# Reshaping a minibinder against a sugar N-acetyltransferase

The surface in question was a stretch of helices and connecting loops, mostly near the target's N terminus, where aromatic and aliphatic side chains lay among charged and polar ones. The target was UDP-4-amino-4,6-dideoxy-N-acetyl-beta-L-altrosamine N-acetyltransferase from Planococcaceae, and the binder had 68 residues.

Target sequence: MKHRTTIRKQQVEFVDATKEHMQLIYKWRNQLFIREVMYNSEHLQWEYHIKWFENNLIDDQVYMKILYYEGMPYGLANFRLTDNQSNLGEWGFYIGVKEAPKGMGMLLGYYMLQFLFEEVMIRKVCAEVIDYNERSLHFHKKVGFTQDGLLRKHILKNGEYCDIYLFSIFKDEWLKMKSELEKMLFTE

Starting binder: VPESLAGGPGQPPDREFLEDDFAYLQKRPSVKYAEEYVQGLEPYRDDPEFADLYPRFRALLEKAIAAQ

Computed backbone of the complex, before any changes:
């Protein structure tokens, strides 16, 4: 039988990003396998990252969270309220370690959605996914996001126009899927 | 327009991540990305820790151009 990583909740810490994470996030974000699936695939300059990071730390409409597993940081998740009156916003996340244990992406997504829906009390989480980002497309489908649309040939990447998939999930849909995700992720 | 692979002010590049990006480009050639690394490694050509990387990424760039 195939070996699977066994995860217990006690092995996980899900914490706010702080200034101490600034350099780690900069290094993660500038790896090529991460950059190529972002809207901006250029190598970010340090000065731009400082401004972006510090602005997000003080913005009360932004949540930046770091996933730790067995004491090691593996990924960043972001959420920005884009319409406060409608109580909705956009999220994004990535695993910053190329050879991370299996399941880290799903684990990061689980904790972020739990945080957003059950602690922040968000109504709707939206995502935009570049058409060649197959890992993210698979993730959103598996967690139970609904495709709201497709932005045809929306962005230019490496000389070609790419589509953008629009996804969303509501709090009640998350709550229906939560127990099945927990069974898939955790042994205890 | 500053082009740097530094990990921050006074910080060197992350060699492990550069090696990962090299392997990525071997499998997925790109003139655009290879040029970026060649340019970004220019300041480190005389640094013994990084000096081997410039000619390695230069070769990737030449290979990517030939494959177009």

All structures here were computer models, and every effect on binding was predicted from them rather than measured. A script chose the swaps and made each mutant from the template, meaning the best design up to that point. The first template was the starting binder, which could not be placed reliably on the target.

## 1. D14S/D21F

D14S/D21F was predicted to be deleterious. It removed two acids from the binder, one in the N-terminal loop and one in helix 1. Neither this mutant nor its parent had a trustworthy placement, so contacts could not explain the difference. The starting design remained the template.

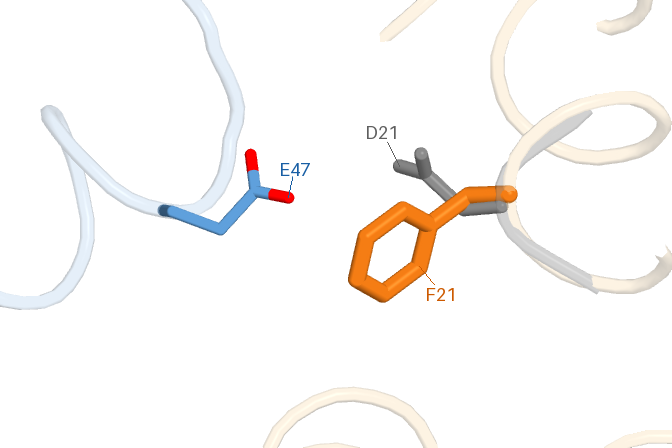
D21F near target E47, with the old binder laid onto the new pose; the old side chain is gray, the new one orange and target residues blue. The close-ups each come from a single predicted structure, whose polar contacts are dashed; the text counts only contacts that most of the models share.

## 2. E3S/D21E

With E3S/D21E, computed binding went up. The binder now took a defined position: S3 in its loop hydrogen-bonded to target H43, while E21 in helix 1 lay against target Q31 and L32 and hydrogen-bonded to the L32 backbone. Glutamate's extra methylene may have provided the necessary reach, though either swap could have driven the gain. Both were carried forward.

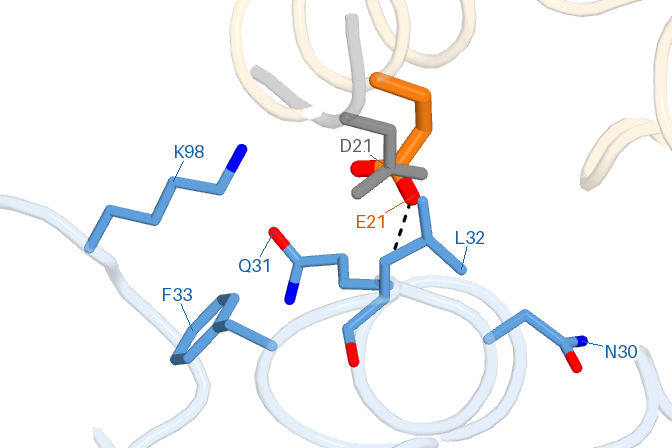
D21E with target N30, Q31, L32, F33 and K98.

## 3. Y33W

The Y33W mutant was predicted to bind more tightly. In the binder's helix 2, tyrosine had rested on target L32 alone, whereas tryptophan also covered R35 and S41. The broader indole probably buried more of this patch, enough to outweigh a lost hydrogen bond from binder Y37 to target R35. W33 entered the template.

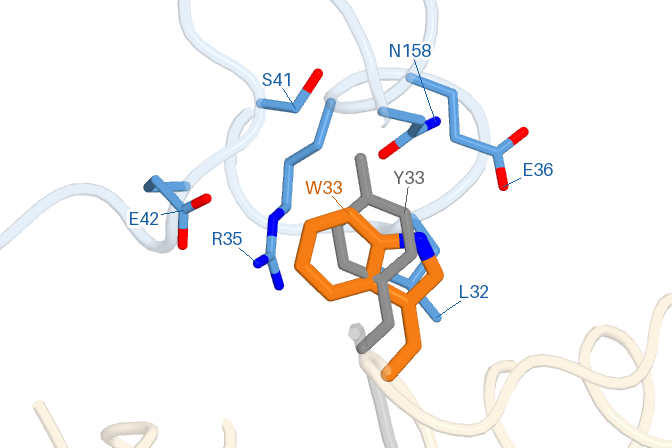
Y33W with target L32, R35, E36, S41, E42 and N158.

## 4. S4A/A6G/G8L

After S4A/A6G/G8L, all in the binder's N-terminal loop, predicted binding was essentially unchanged. L8 settled against target Q23, Y26 and W46, where glycine had made no lasting contact, and binder W33 reached target E42. However, A4 gave up serine's packing on target Y26 and its hydrogen bonds to Y26 and H43, and G6 lost alanine's faint contact with target Q23 and K27. Gains and losses may have cancelled. The template stayed as it was.

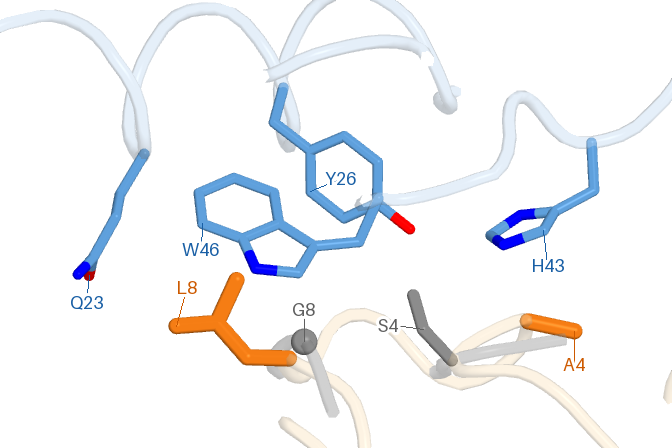
S4A and G8L with target Q23, Y26, H43 and W46.

## 5. S4A/G7N/G8L

The predicted effect of S4A/G7N/G8L was positive. Binder positions 4 and 8 made the same trade as before, and N7 grazed target Y26 where glycine had grazed Q23. The binder also gained a backbone hydrogen bond from S3 to target H43 and a salt bridge from E21 to target K98. The advantage over the previous mutant could have come from adding N7, retaining A6, or both. This became the template.

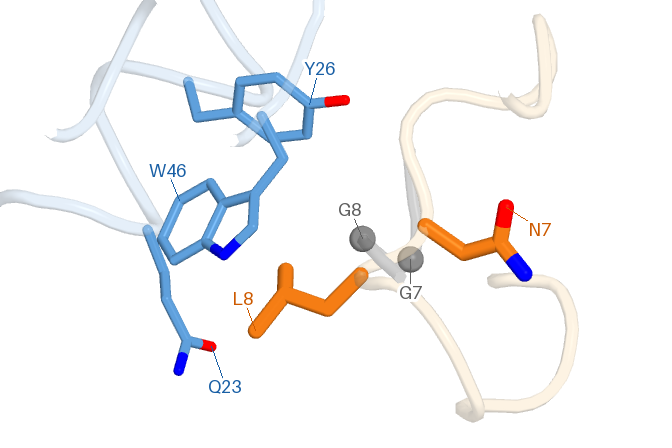
G8L and G7N with target Q23, Y26 and W46.

## 6. A4L/P9L

Computed binding went down sharply with A4L/P9L. Binder P9 had lain against target W46, but leucine there only brushed Y26 and H43, and binder L4 found no steady partner. The unchanged L8 also came off target Q23 and W46. Proline both stiffens a loop and sits well on aromatic rings, so its removal may have displaced its neighbor too. Neither swap was kept.

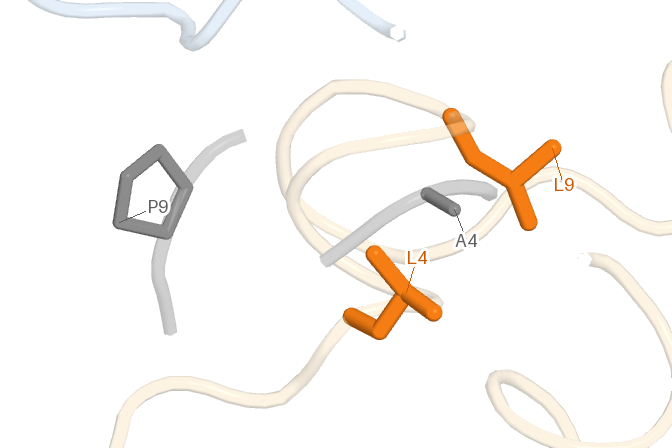
P9L and A4L, with the old binder laid onto the new pose and no target residue near enough to draw.

## 7. L8R/P9I

L8R/P9I reduced predicted binding. The loop's packing against target Q23, Y26 and W46 gave way to glancing contacts with H43. New interactions, including binder N7 with target Q45 and binder F17 with target H43, apparently did not make up for the lost leucine and proline. The mutant was set aside.

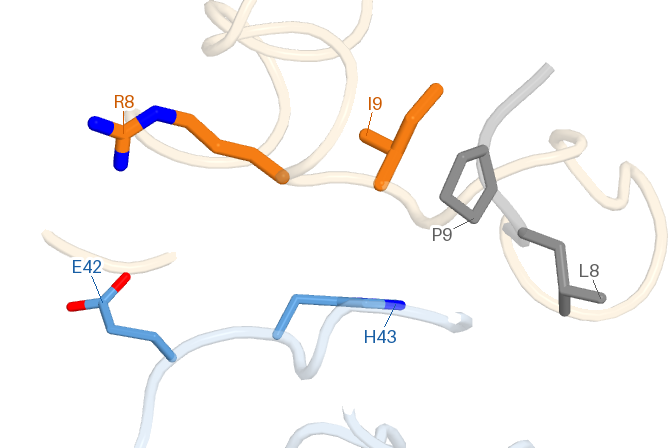
L8R and P9I near target E42 and H43, with the old binder laid onto the new pose.

## 8. S3E/L8G/P9L

S3E/L8G/P9L was predicted to be strongly deleterious. In the template, S3 had made a backbone hydrogen bond to target H43, and L8 and P9 had both covered target W46. The mutant could not be placed with confidence, plausibly because two attachment points of the loop were disturbed at once. It was dropped.

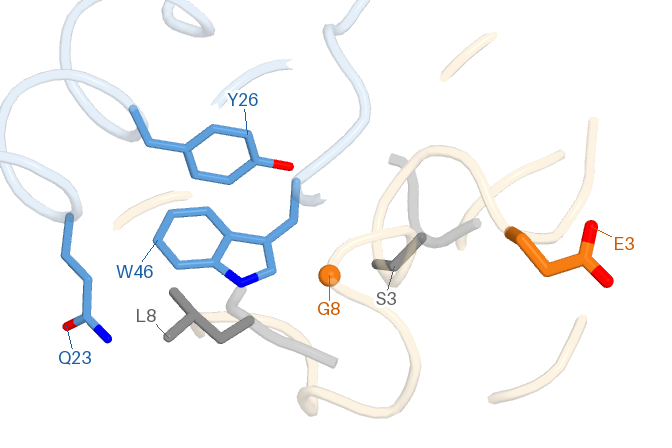
L8G and S3E with target Q23, Y26 and W46.

## 9. P2T/P9Q/D20S

The P2T/P9Q/D20S mutant was predicted to bind more weakly. Binder Q9 only skimmed target Q45, W46 and E47, T2 lost a marginal contact, and L8 again left target Q23 and W46. Binder Q11 moved onto W46 and S20 added a hydrogen bond to target K98, but these and other gains seemed insufficient to offset the altered loop. The template was retained.

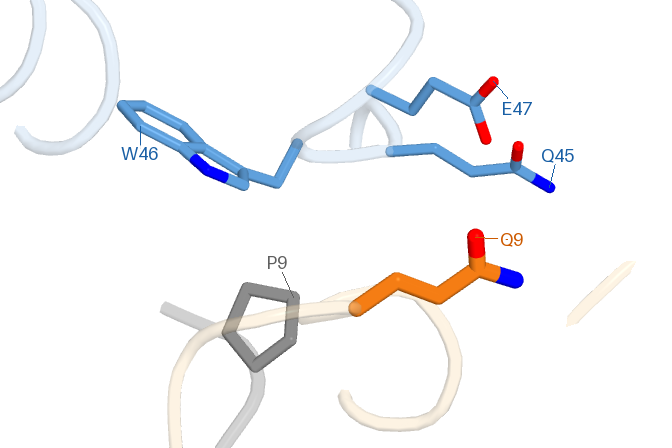
P9Q with target Q45, W46 and E47.

## 10. L8E/P9N/K32A

For L8E/P9N/K32A, the predicted effect was negative. Binder E8 still lay on target W46 but lost Q23 and Y26, and binder N9 hardly reached W46. In helix 2, K32A removed a salt bridge to target E42. Polar replacements on an aromatic patch and the missing charge pair could each have contributed, despite new backbone hydrogen bonds from binder A4. None of the swaps was kept.

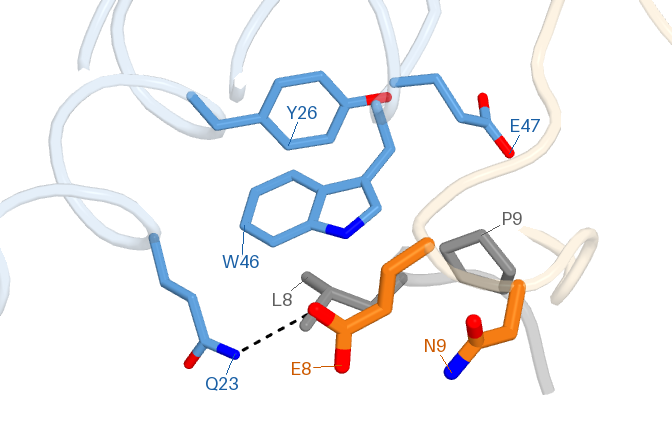
L8E and P9N with target Q23, Y26, W46 and E47.

## 11. L5I/D20N

Predicted binding was improved by L5I/D20N. The contacts did not explain why: I5 brushed target H43 just as leucine had, and the binder lost two links to target K98, a backbone hydrogen bond from position 20 and the salt bridge from E21. Both swaps went into the template.

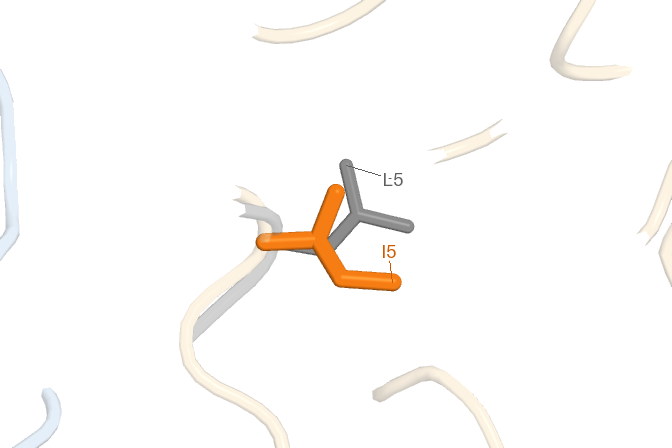
L5I, with no target residue near enough to draw.

## 12. L8E/F17Y/E21K/R28H

With L8E/F17Y/E21K/R28H, computed binding went down steeply. In the template, F17 had lain across target K27, N30 and Q31, E21 had bonded to the backbone of target L32, and R28 had no lasting contact. Lysine cannot accept a hydrogen bond as glutamate does, and the binder also lost its hydrophobic L8. With no reliable placement for the mutant, these remained only possible causes. It was discarded.

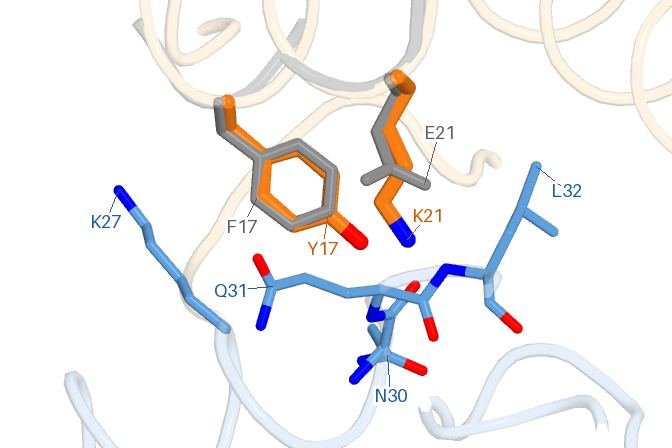
E21K and F17Y near target K27, N30, Q31 and L32, with the mutant laid onto the earlier design's pose.

## 13. I5V/L8F/F17Y

I5V/L8F/F17Y greatly reduced predicted binding. Binder F8 kept leucine's partners, while V5 lost a faint touch on target H43. Binder Y17 hydrogen-bonded to the backbone of target N30 but now packed only against Q31, and binder S3 lost its backbone bonds to target H43 and Q45. The hydroxyl may have repositioned the ring at 17, or the bulkier F8 may have shifted the loop. The template stood.

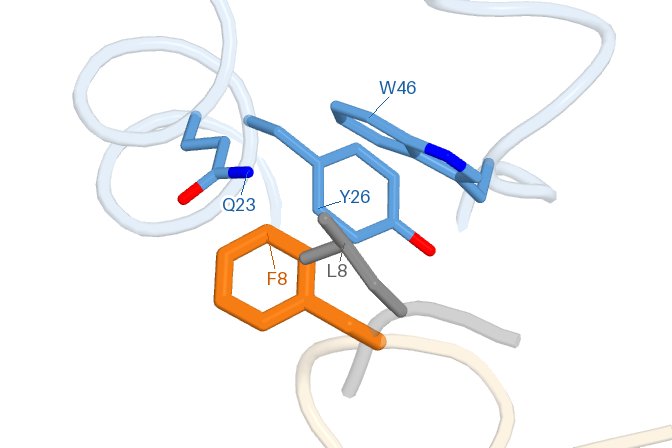
L8F with target Q23, Y26 and W46.

## 14. L8A/E21D

The L8A/E21D mutant was predicted to bind far more weakly. Both side chains were shorter: A8 no longer reached target Y26, and D21 kept the bond to the backbone of target L32 but lost Q31. Binder F17 also came away from target N30. Since the charge was unchanged, reach and fit were the likelier problems. Neither swap was carried forward.

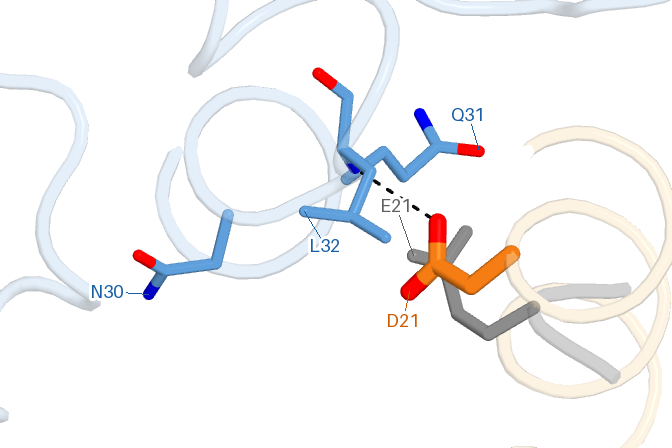
E21D with target N30, Q31 and L32.

## 15. A4E/E21N/L25Q/K32Y

A4E/E21N/L25Q/K32Y had a strongly negative predicted effect. Binder E21 and L25 had both rested on target L32, and binder K32 had paired with target E42. The swaps shortened and neutralized the first, made the second polar and removed the charge of the third, while adding an acid to the loop. No dependable pose emerged to separate these effects, and the mutant was dropped.

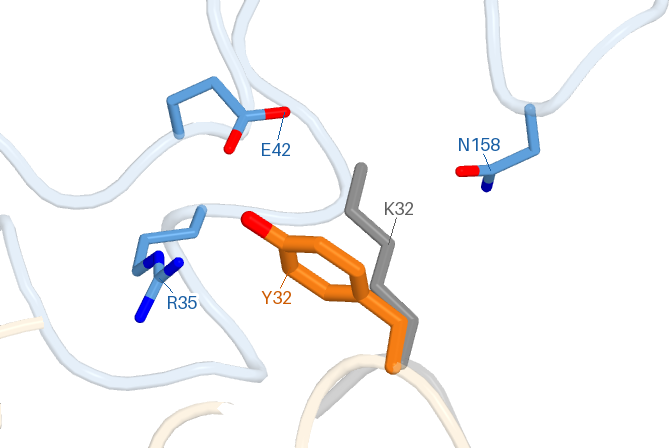
K32Y near target R35, E42 and N158, with the mutant laid onto the earlier design's pose.

## 16. I5S/P9I/R28Q

Predicted binding was much reduced by I5S/P9I/R28Q. Binder position 9 left target W46 for a light touch on H43, and neither S5 nor Q28 held a steady contact. The binder shifted, losing the backbone bonds from S3 to target H43 and Q45. As with leucine earlier, a hydrophobic side chain alone seemed unable to stand in for proline. The template was retained.

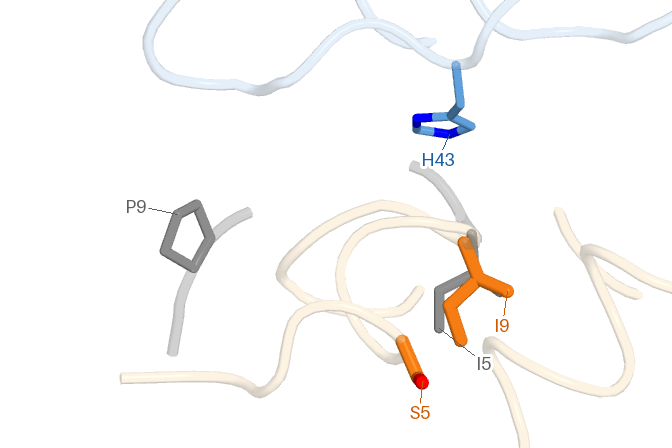
P9I and I5S near target H43, with the old binder laid onto the new pose.

## 17. P2D/S3V/P9S/Y24I

P2D/S3V/P9S/Y24I was predicted to be highly deleterious. Y24 in the binder's helix 1 had nestled among target L32, F33, E36 and K98 and hydrogen-bonded to E36. Isoleucine offers neither the ring nor the hydroxyl, but the loop's S3 and P9 were replaced too, so no single swap could be blamed. The mutant had no convincing placement and was not kept.

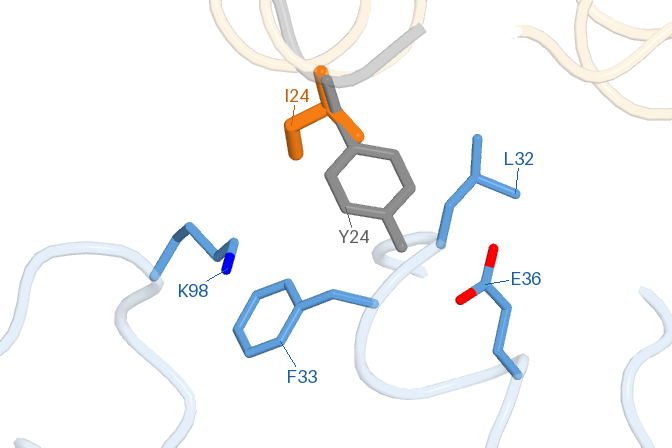
Y24I near target L32, F33, E36 and K98, with the mutant laid onto the earlier design's pose.

## 18. I5L/A6G/R15K/L18V

Computed binding went up with I5L/A6G/R15K/L18V. The restored L5 made a backbone hydrogen bond to target H43, and G6 kept alanine's bond to that residue while giving up packing on target N30. Binder N7 gained a backbone bond to target Y26 and binder Y37 bonded to target R35, although L8 and D14 lost their packing on target Q23 and K27, respectively.

Binder positions 15 and 18 made no steady target contact before or after. Glycine may have let the loop settle differently in this context, but A6G had also appeared in a neutral mutant and was never tested alone. All four swaps were kept.

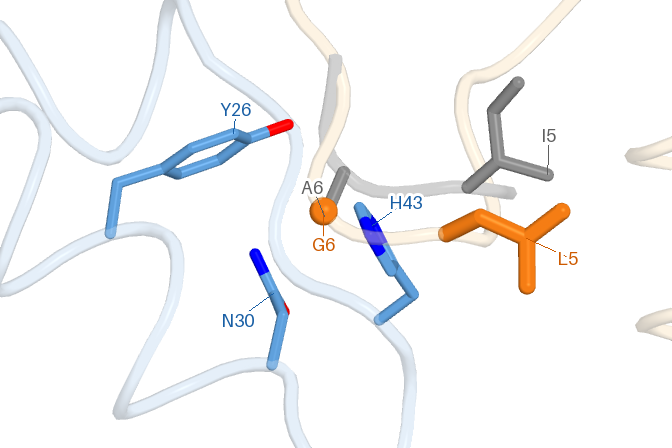
A6G and I5L with target Y26, N30 and H43.

## The resulting design

Mutant 18 was the best overall, with a confidently modelled interface and predicted binding far better than at the start. Its net changes were E3S/S4A/A6G/G7N/G8L/R15K/L18V/D20N/D21E/Y33W.

Final binder: VPSALGNLPGQPPDKEFVENEFAYLQKRPSVKWAEEYVQGLEPYRDDPEFADLYPRFRALLEKAIAAQ

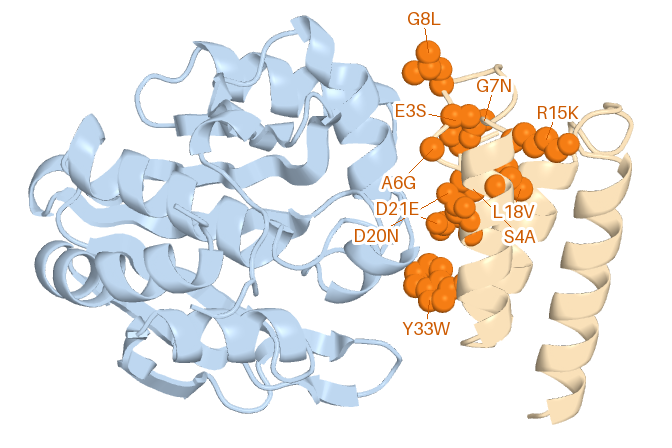
The whole final complex, with the target pale blue, the binder pale orange and side chains that differ from the start as orange spheres.

## What this target wants from a binder

Only Y33W was tested alone, so the other preferences were inferred from combined swaps and modelled contacts.

In the binder's N-terminal loop, the predictions favored backbone hydrogen bonds from S3, L5 and G6 to target H43, with S3 also reaching target Q45 and N7 reaching target Y26. Next came leucine at 8 and proline at 9, both lying on target W46. Every mutant that replaced either had lower predicted binding, even when the replacement was hydrophobic.

In helix 1, they favored phenylalanine at 17 against target K27, N30 and Q31, a glutamate at 21 long enough to span target Q31 and the L32 backbone, and tyrosine at 24 to cover target L32 and F33 while bonding to E36. In helix 2, they favored a broad tryptophan at 33 over target L32, R35 and S41. Salt bridges completed the final interface, from binder R28, K32 and E36 to target E36, E42 and R35, respectively.

The predictions argued against disturbing the binder's L8 and P9, replacing S3 with glutamate or valine, adding a hydroxyl at 17, and shortening E21 or reversing its charge. On thinner evidence, they also discouraged removing the ring at 24 or the positive charge at 32. An extra hydrogen bond was a poor guide by itself, since the one from binder Y37 to target R35 accompanied both gains and losses in predicted binding.